The target is a protein-tyrosine-phosphatase from Actinomycetes.

Target sequence: MTGPADPVPTGDRAGRHPGTVQLPQPRDPSAYHLSLVCLGNICRSPIAAVVVRRQLADAGLTVVRVDSAGLGGWHVGEEMDPRSARVLVASGYDRDEVSAHRAQQFDRGWFAGRDLVLGMDDANLDGLRRLAGPGDGHRVGLFGWFGRNVGEIPDPYTAGGEAFDEVLEMVEVAAAGLVAELASVLRTTD

Starting minibinder: MKIKYKFSGGENKELLENVVGYMQELASPQKPSSPAEDIDMIEIIIDFLKDLYKKAKKELSKENAKELKKLYKEILKEMEKELKKLKKELKKQ

All structures and binding outcomes here are computed predictions, untested by experiment.

The first variant, L26F, changes a leucine in the binder's first helix that rests against the target's Leu39 and Trp74. With this mutation, predicted binding weakens sharply, so the starting sequence remains the working design. Phenylalanine reaches the same two residues, which suggests that its larger ring fits the space poorly.

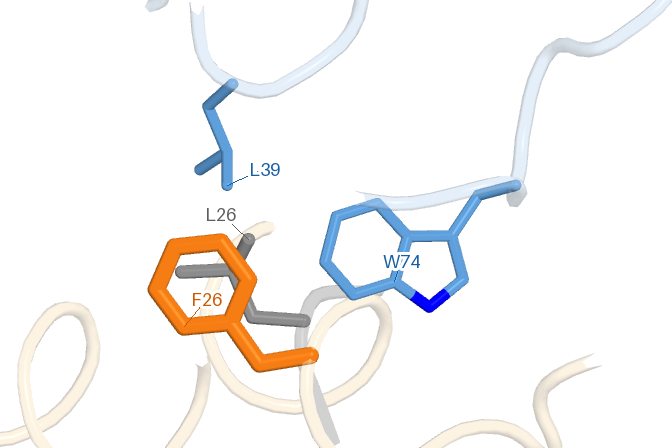
L26F beside target Leu39 and Trp74, with the old side chain gray, the new one orange and target residues blue. Throughout, dashed lines are the polar contacts of just the one model drawn; the text follows the consensus of the predictions, so the two can differ.

In the second helix, F48L replaces a ring that touches target Leu39, Ala123 and Asn124. It is expected to weaken binding and is dropped. Leucine misses Asn124, and binder Asp40 and Glu43 lose some packing too, so the cost may be spread along the helix.

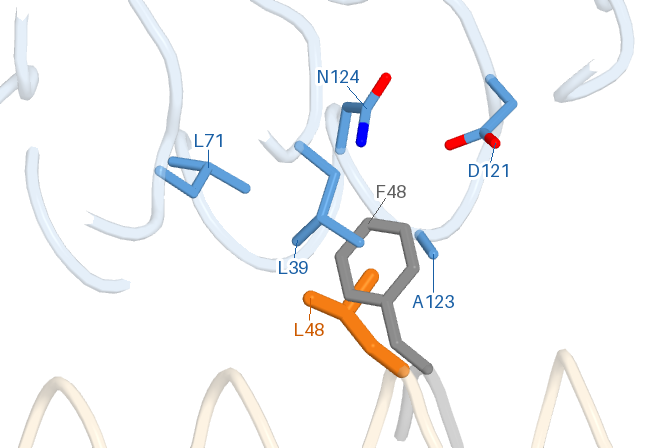
F48L among target Leu39, Leu71, Asp121, Ala123 and Asn124.

V19S swaps a first-helix valine lying against target Thr158 for a small polar residue. The binder ends up with about the same predicted affinity, and valine stays. Serine only grazes Thr158, so this contact probably contributes little.

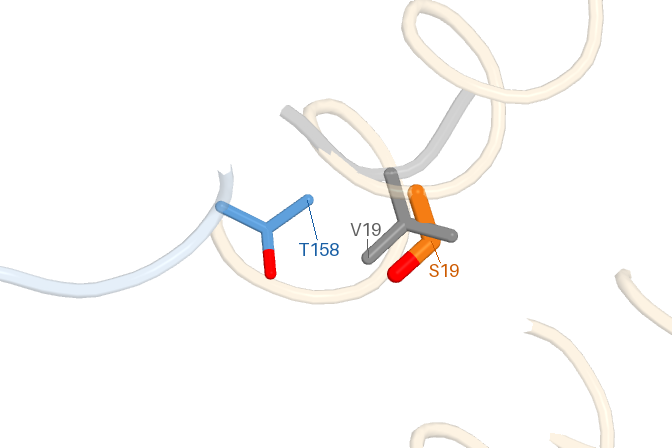
V19S next to target Thr158.

E43L removes a second-helix glutamate that lies along target Arg130 and forms a salt bridge with it. When it is applied, binding should remain much the same, and the mutation is not kept. Leucine still touches the arginine, suggesting that this charge pair is dispensable.

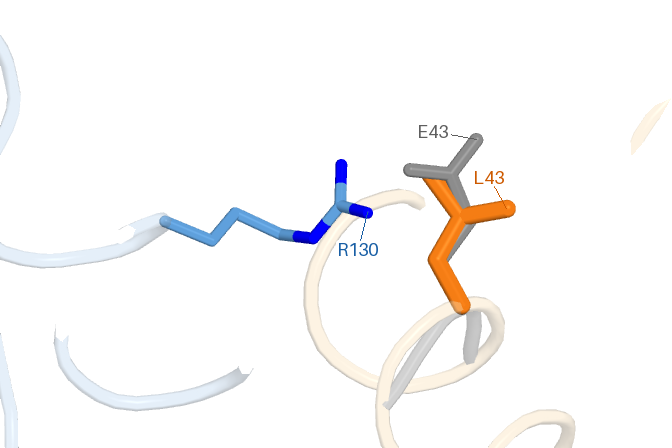
E43L next to target Arg130.

L15Y+V19A+Y22F+D40S spans two helices. Binder Leu15 skims target Thr158 and Val19 rests on it, while Tyr22 hydrogen-bonds to target Asp155 and touches Tyr157 and Thr158. Binder Asp40 pairs with target Arg108 and contacts Arg130 and Leu131. The set is expected to weaken binding and is discarded.

Tyr15 gains packing on Thr158 as Ala19 loses it. Phe22 adds contact with target Leu39 but cannot bond to Asp155, Ser40 trades the salt bridge for a hydrogen bond, and binder Glu25 loses its bond to Tyr157. These polar losses may be responsible, though none is isolated.

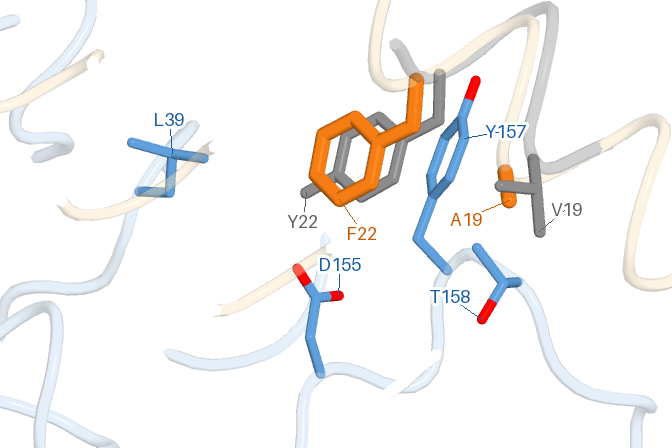
Y22F and V19A with target Leu39, Asp155, Tyr157 and Thr158.

E25P alters a first-helix glutamate that hydrogen-bonds to target His75 and Tyr157 and, through its backbone, to Trp74. Here the modelled binder ends up binding far worse, so glutamate stays. Proline retains the backbone bond and touches Trp74, but the other two bonds vanish and the binder shifts. Their loss is a likely cause, perhaps compounded by proline's tendency to distort helices.

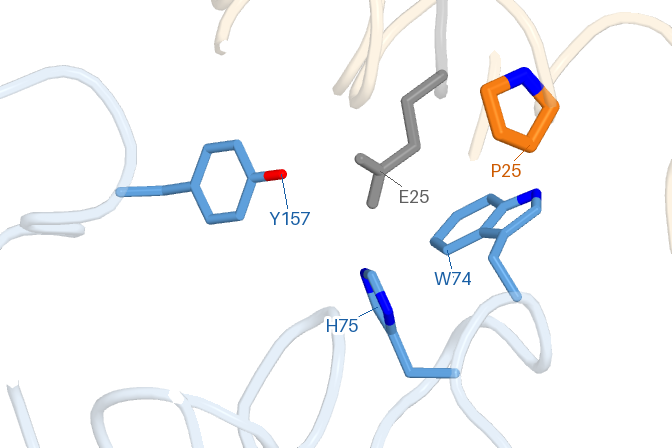
E25P with target Trp74, His75 and Tyr157.

V19P+Y22F+S28D+I45L changes the binder's Val19 and Tyr22, which face target Thr158 and its loop, along with two partners of target Trp74: Ser28 hydrogen-bonds to it from a loop, and Ile45 touches it from the second helix. With these applied, binding should weaken greatly, and the set is dropped. No reliable placement emerges, so contacts cannot explain the result, although a proline within the helix is one suspect.

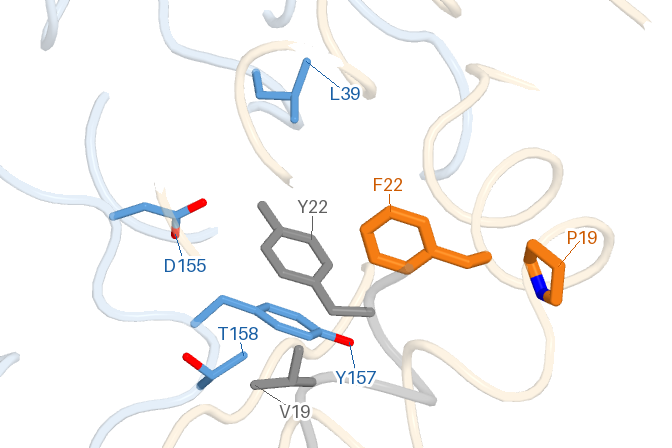
Y22F and V19P laid onto the earlier design's pose, with target Leu39, Asp155, Tyr157 and Thr158.

E25R+Q30F+F48M+K50E reverses the charge of the hydrogen-bonding Glu25 and replaces Phe48 beside target Leu39. It also changes binder Gln30, a loop residue that bonds to the backbone of target Gly73 and touches Trp74, and Lys50, which has no lasting target contact. The variant is expected to bind far worse and is set aside. Its position on the target is uncertain, but disruption of the Glu25 and Gln30 bonds could contribute.

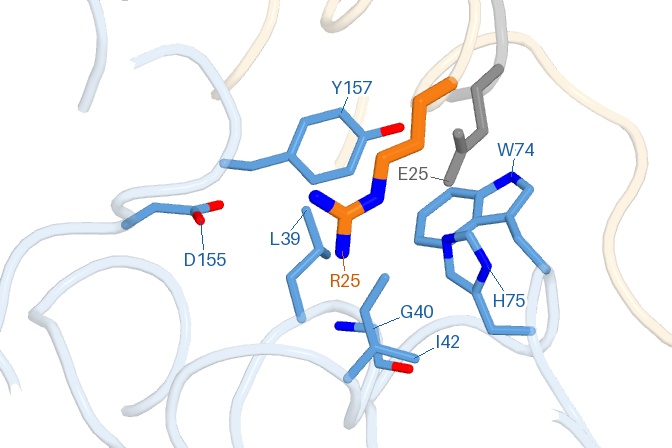
E25R with target Leu39, Trp74, His75, Asp155 and Tyr157.

Y22N+E25K+S28Y+F48I replaces three binder residues that hydrogen-bond to target Asp155, His75, Tyr157 and Trp74, plus the ring beside Leu39. Predicted binding ends up far weaker, and the working design stands. Again there is no trustworthy pose to inspect, though changing so many polar partners together may remove what orients the binder.

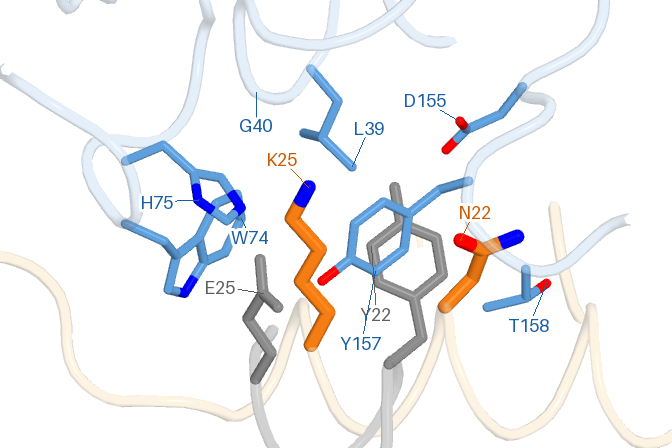
E25K and Y22N near target Trp74, His75, Asp155, Tyr157 and Thr158.

L52F enlarges a second-helix leucine that only brushes target Thr158. When it is applied, binding should hold roughly steady, and leucine is retained. The ring does settle against Thr158, but more packing there seems to add little.

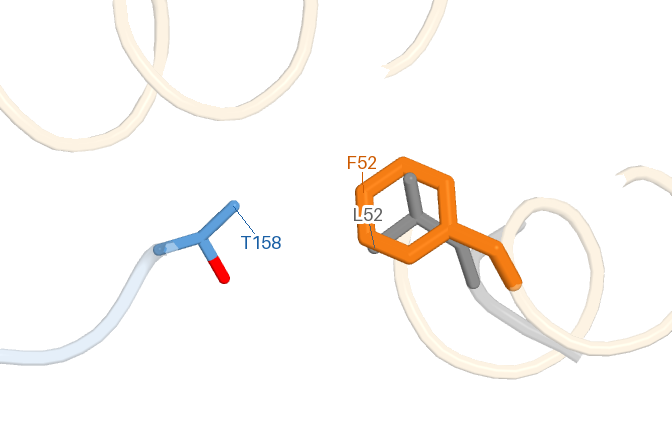
L52F next to target Thr158.

L26I reshapes the leucine that touches target Leu39 and Trp74 without changing its size. It is expected to improve binding, and this variant becomes the working design. Isoleucine keeps both partners, while binder Lys55 gains a salt bridge to target Glu152. Given the phenylalanine result, the site plausibly rewards a particular shape over added bulk.

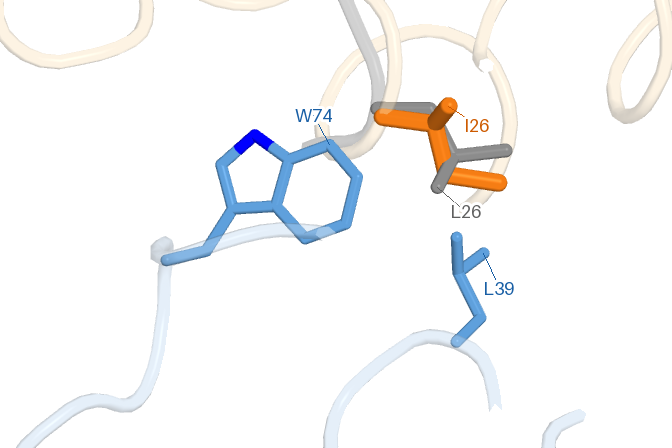
L26I with target Leu39 and Trp74.

E43Y puts an aromatic ring in place of the glutamate paired with target Arg130. The binder ends up with predicted binding close to that of the working design, which keeps its glutamate. The pose shifts, and both Tyr43 and binder Asp40 lie against Arg130, perhaps offsetting the lost salt bridge.

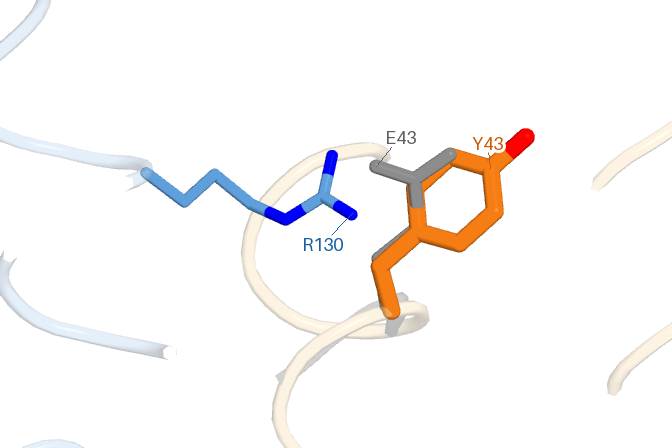
E43Y next to target Arg130.

I45V trims the second-helix isoleucine touching target Trp74. With this mutation, binding should be essentially unchanged, and it is not adopted. Valine still reaches Trp74 and binder Met41 picks up target Gly72, so the extra carbon appears unnecessary.

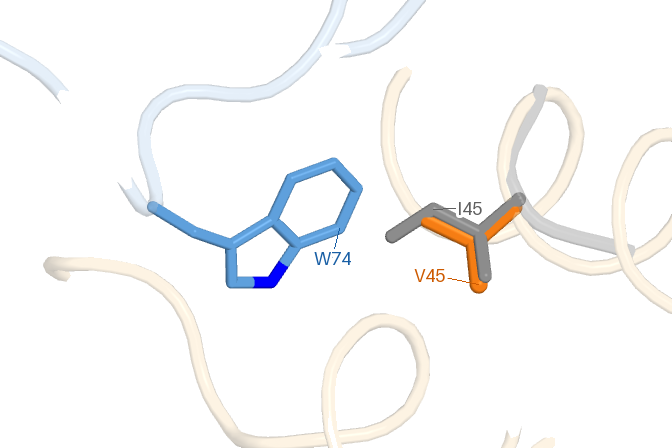
I45V next to target Trp74.

I3R puts a charge in a loop near the binder's N-terminus, where isoleucine contacts target Pro154 and Met170. It is expected to leave binding about as is, and isoleucine stays. Arginine finds no consistent partner, suggesting that the original contacts matter little.

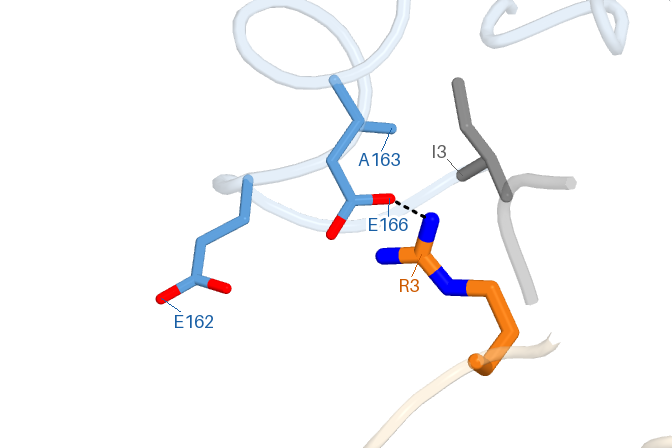
I3R with the old binder laid onto the new pose, near target Glu162, Ala163 and Glu166.

E25R+Q30F+D40Y+D47L replaces the binder's Glu25 and Gln30, which bond to the target's Trp74 loop, and two second-helix aspartates, Asp40 and Asp47, paired with target Arg108 and Arg130 respectively. The modelled binder ends up binding far worse, and none of these is kept.

In the shifted pose, Arg25 still bonds to Trp74 and His75 but not Tyr157, and Phe30 has no stable contact. Tyr40 and Leu47 touch target Leu131 and Asp126 but cannot form salt bridges. The combined loss of polar interactions probably explains the drop.

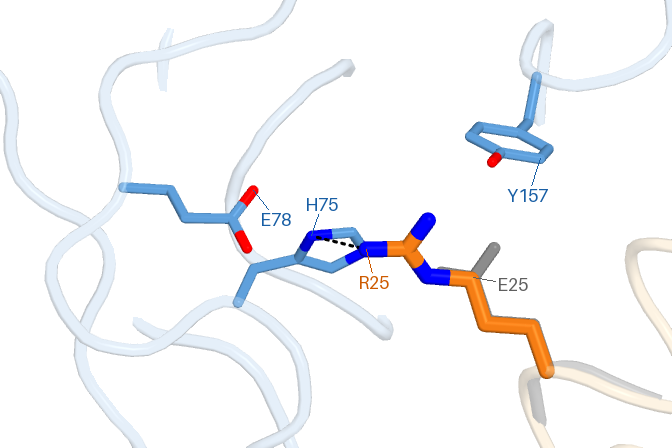
E25R with target His75, Glu78 and Tyr157.

E43Y+F48A+D51S+L71V mostly reworks the second helix. Binder Glu43 pairs with target Arg130, Phe48 touches target Leu39 and Ala123, and Asp51 touches Ala123 while sitting near the target's negatively charged Asp121. The binder's own Leu71, in the third helix, has no regular target contact. When all four are applied, binding should strengthen, and this becomes the working design.

The binder shifts, with Tyr43 against Arg130, Ala48 still touching Leu39, Ser51 skimming Ala123 and Val71 still without a partner. Removing Asp51 may relieve repulsion, and the small alanine may let the helix resettle, but no single mutation can take the credit, and E43Y alone made little difference. The predicted gain comes even though binder Lys55 loses its salt bridge and Asp47 approaches the like-charged target Asp126.

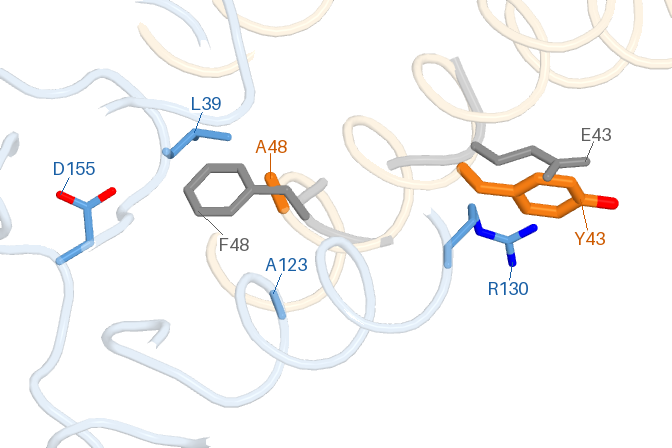
F48A and E43Y with target Leu39, Ala123, Arg130 and Asp155.

Y22L removes the first-helix tyrosine that bonds to target Asp155 and lies across Tyr157 and Thr158. It is expected to weaken binding, so tyrosine stays. Leucine keeps Tyr157 and Thr158 but loses Asp155, and binder Glu25 no longer bonds to Tyr157. Both bonds also vanish in L15Y+V19A+Y22F+D40S, suggesting that the tyrosine hydroxyl supports a small polar network.

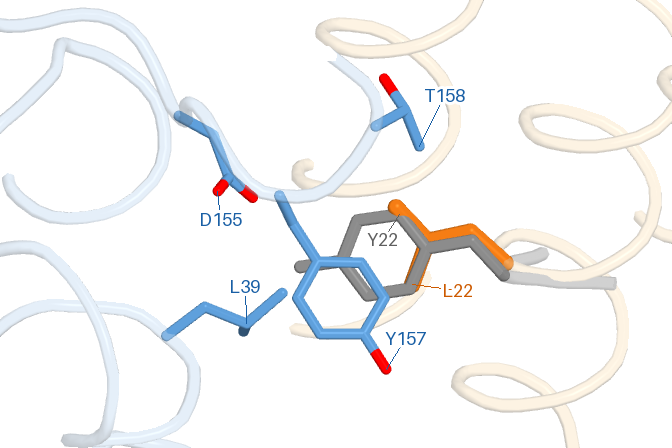
Y22L with target Leu39, Asp155, Tyr157 and Thr158.

The best design carries L26I+E43Y+F48A+D51S+L71V. It has a confidently modelled interface and is predicted to bind far better than the start.

Final sequence: MKIKYKFSGGENKELLENVVGYMQEIASPQKPSSPAEDIDMIYIIIDALKSLYKKAKKELSKENAKELKKVYKEILKEMEKELKKLKKELKKQ

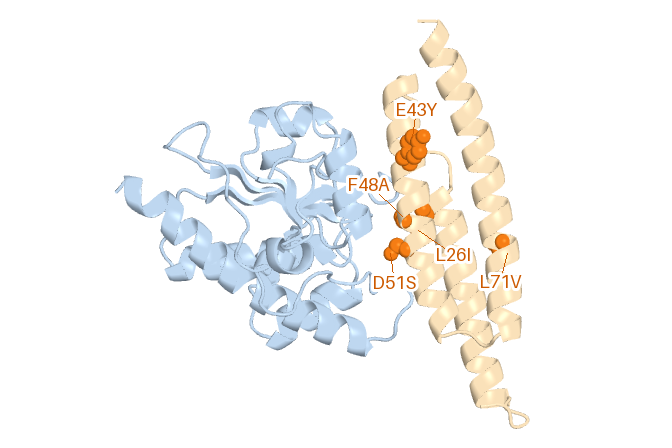
The final complex, with the target pale blue, the binder pale orange and side chains that differ from the start as orange spheres.

Against this target, the predictions favor a first helix with precise chemistry: tyrosine at position 22 to bond with target Asp155, glutamate at 25 for His75 and Tyr157, and a medium-sized aliphatic residue at 26, preferably isoleucine, against Leu39 and Trp74. Binder Gln30 at target Gly73 and Asp40 at target Arg108 also look worth keeping, although they change only in combinations. Binder Ile44, never varied, supplies hydrophobic contact with target Leu71 and Leu131.

The second helix appears more adaptable. Position 43 accepts glutamate, leucine or tyrosine against target Arg130, and small, uncharged residues at 48 and 51 are favored as part of a combined change, even though leucine alone at 48 is not. Single substitutions at binder positions 3, 19, 45 and 52 make little predicted difference. The predictions argue against phenylalanine at 26 and against losing the tyrosine at 22 or the glutamate at 25, and every variant with a proline introduced into the first helix or a positive charge at 25 is modelled to bind far worse.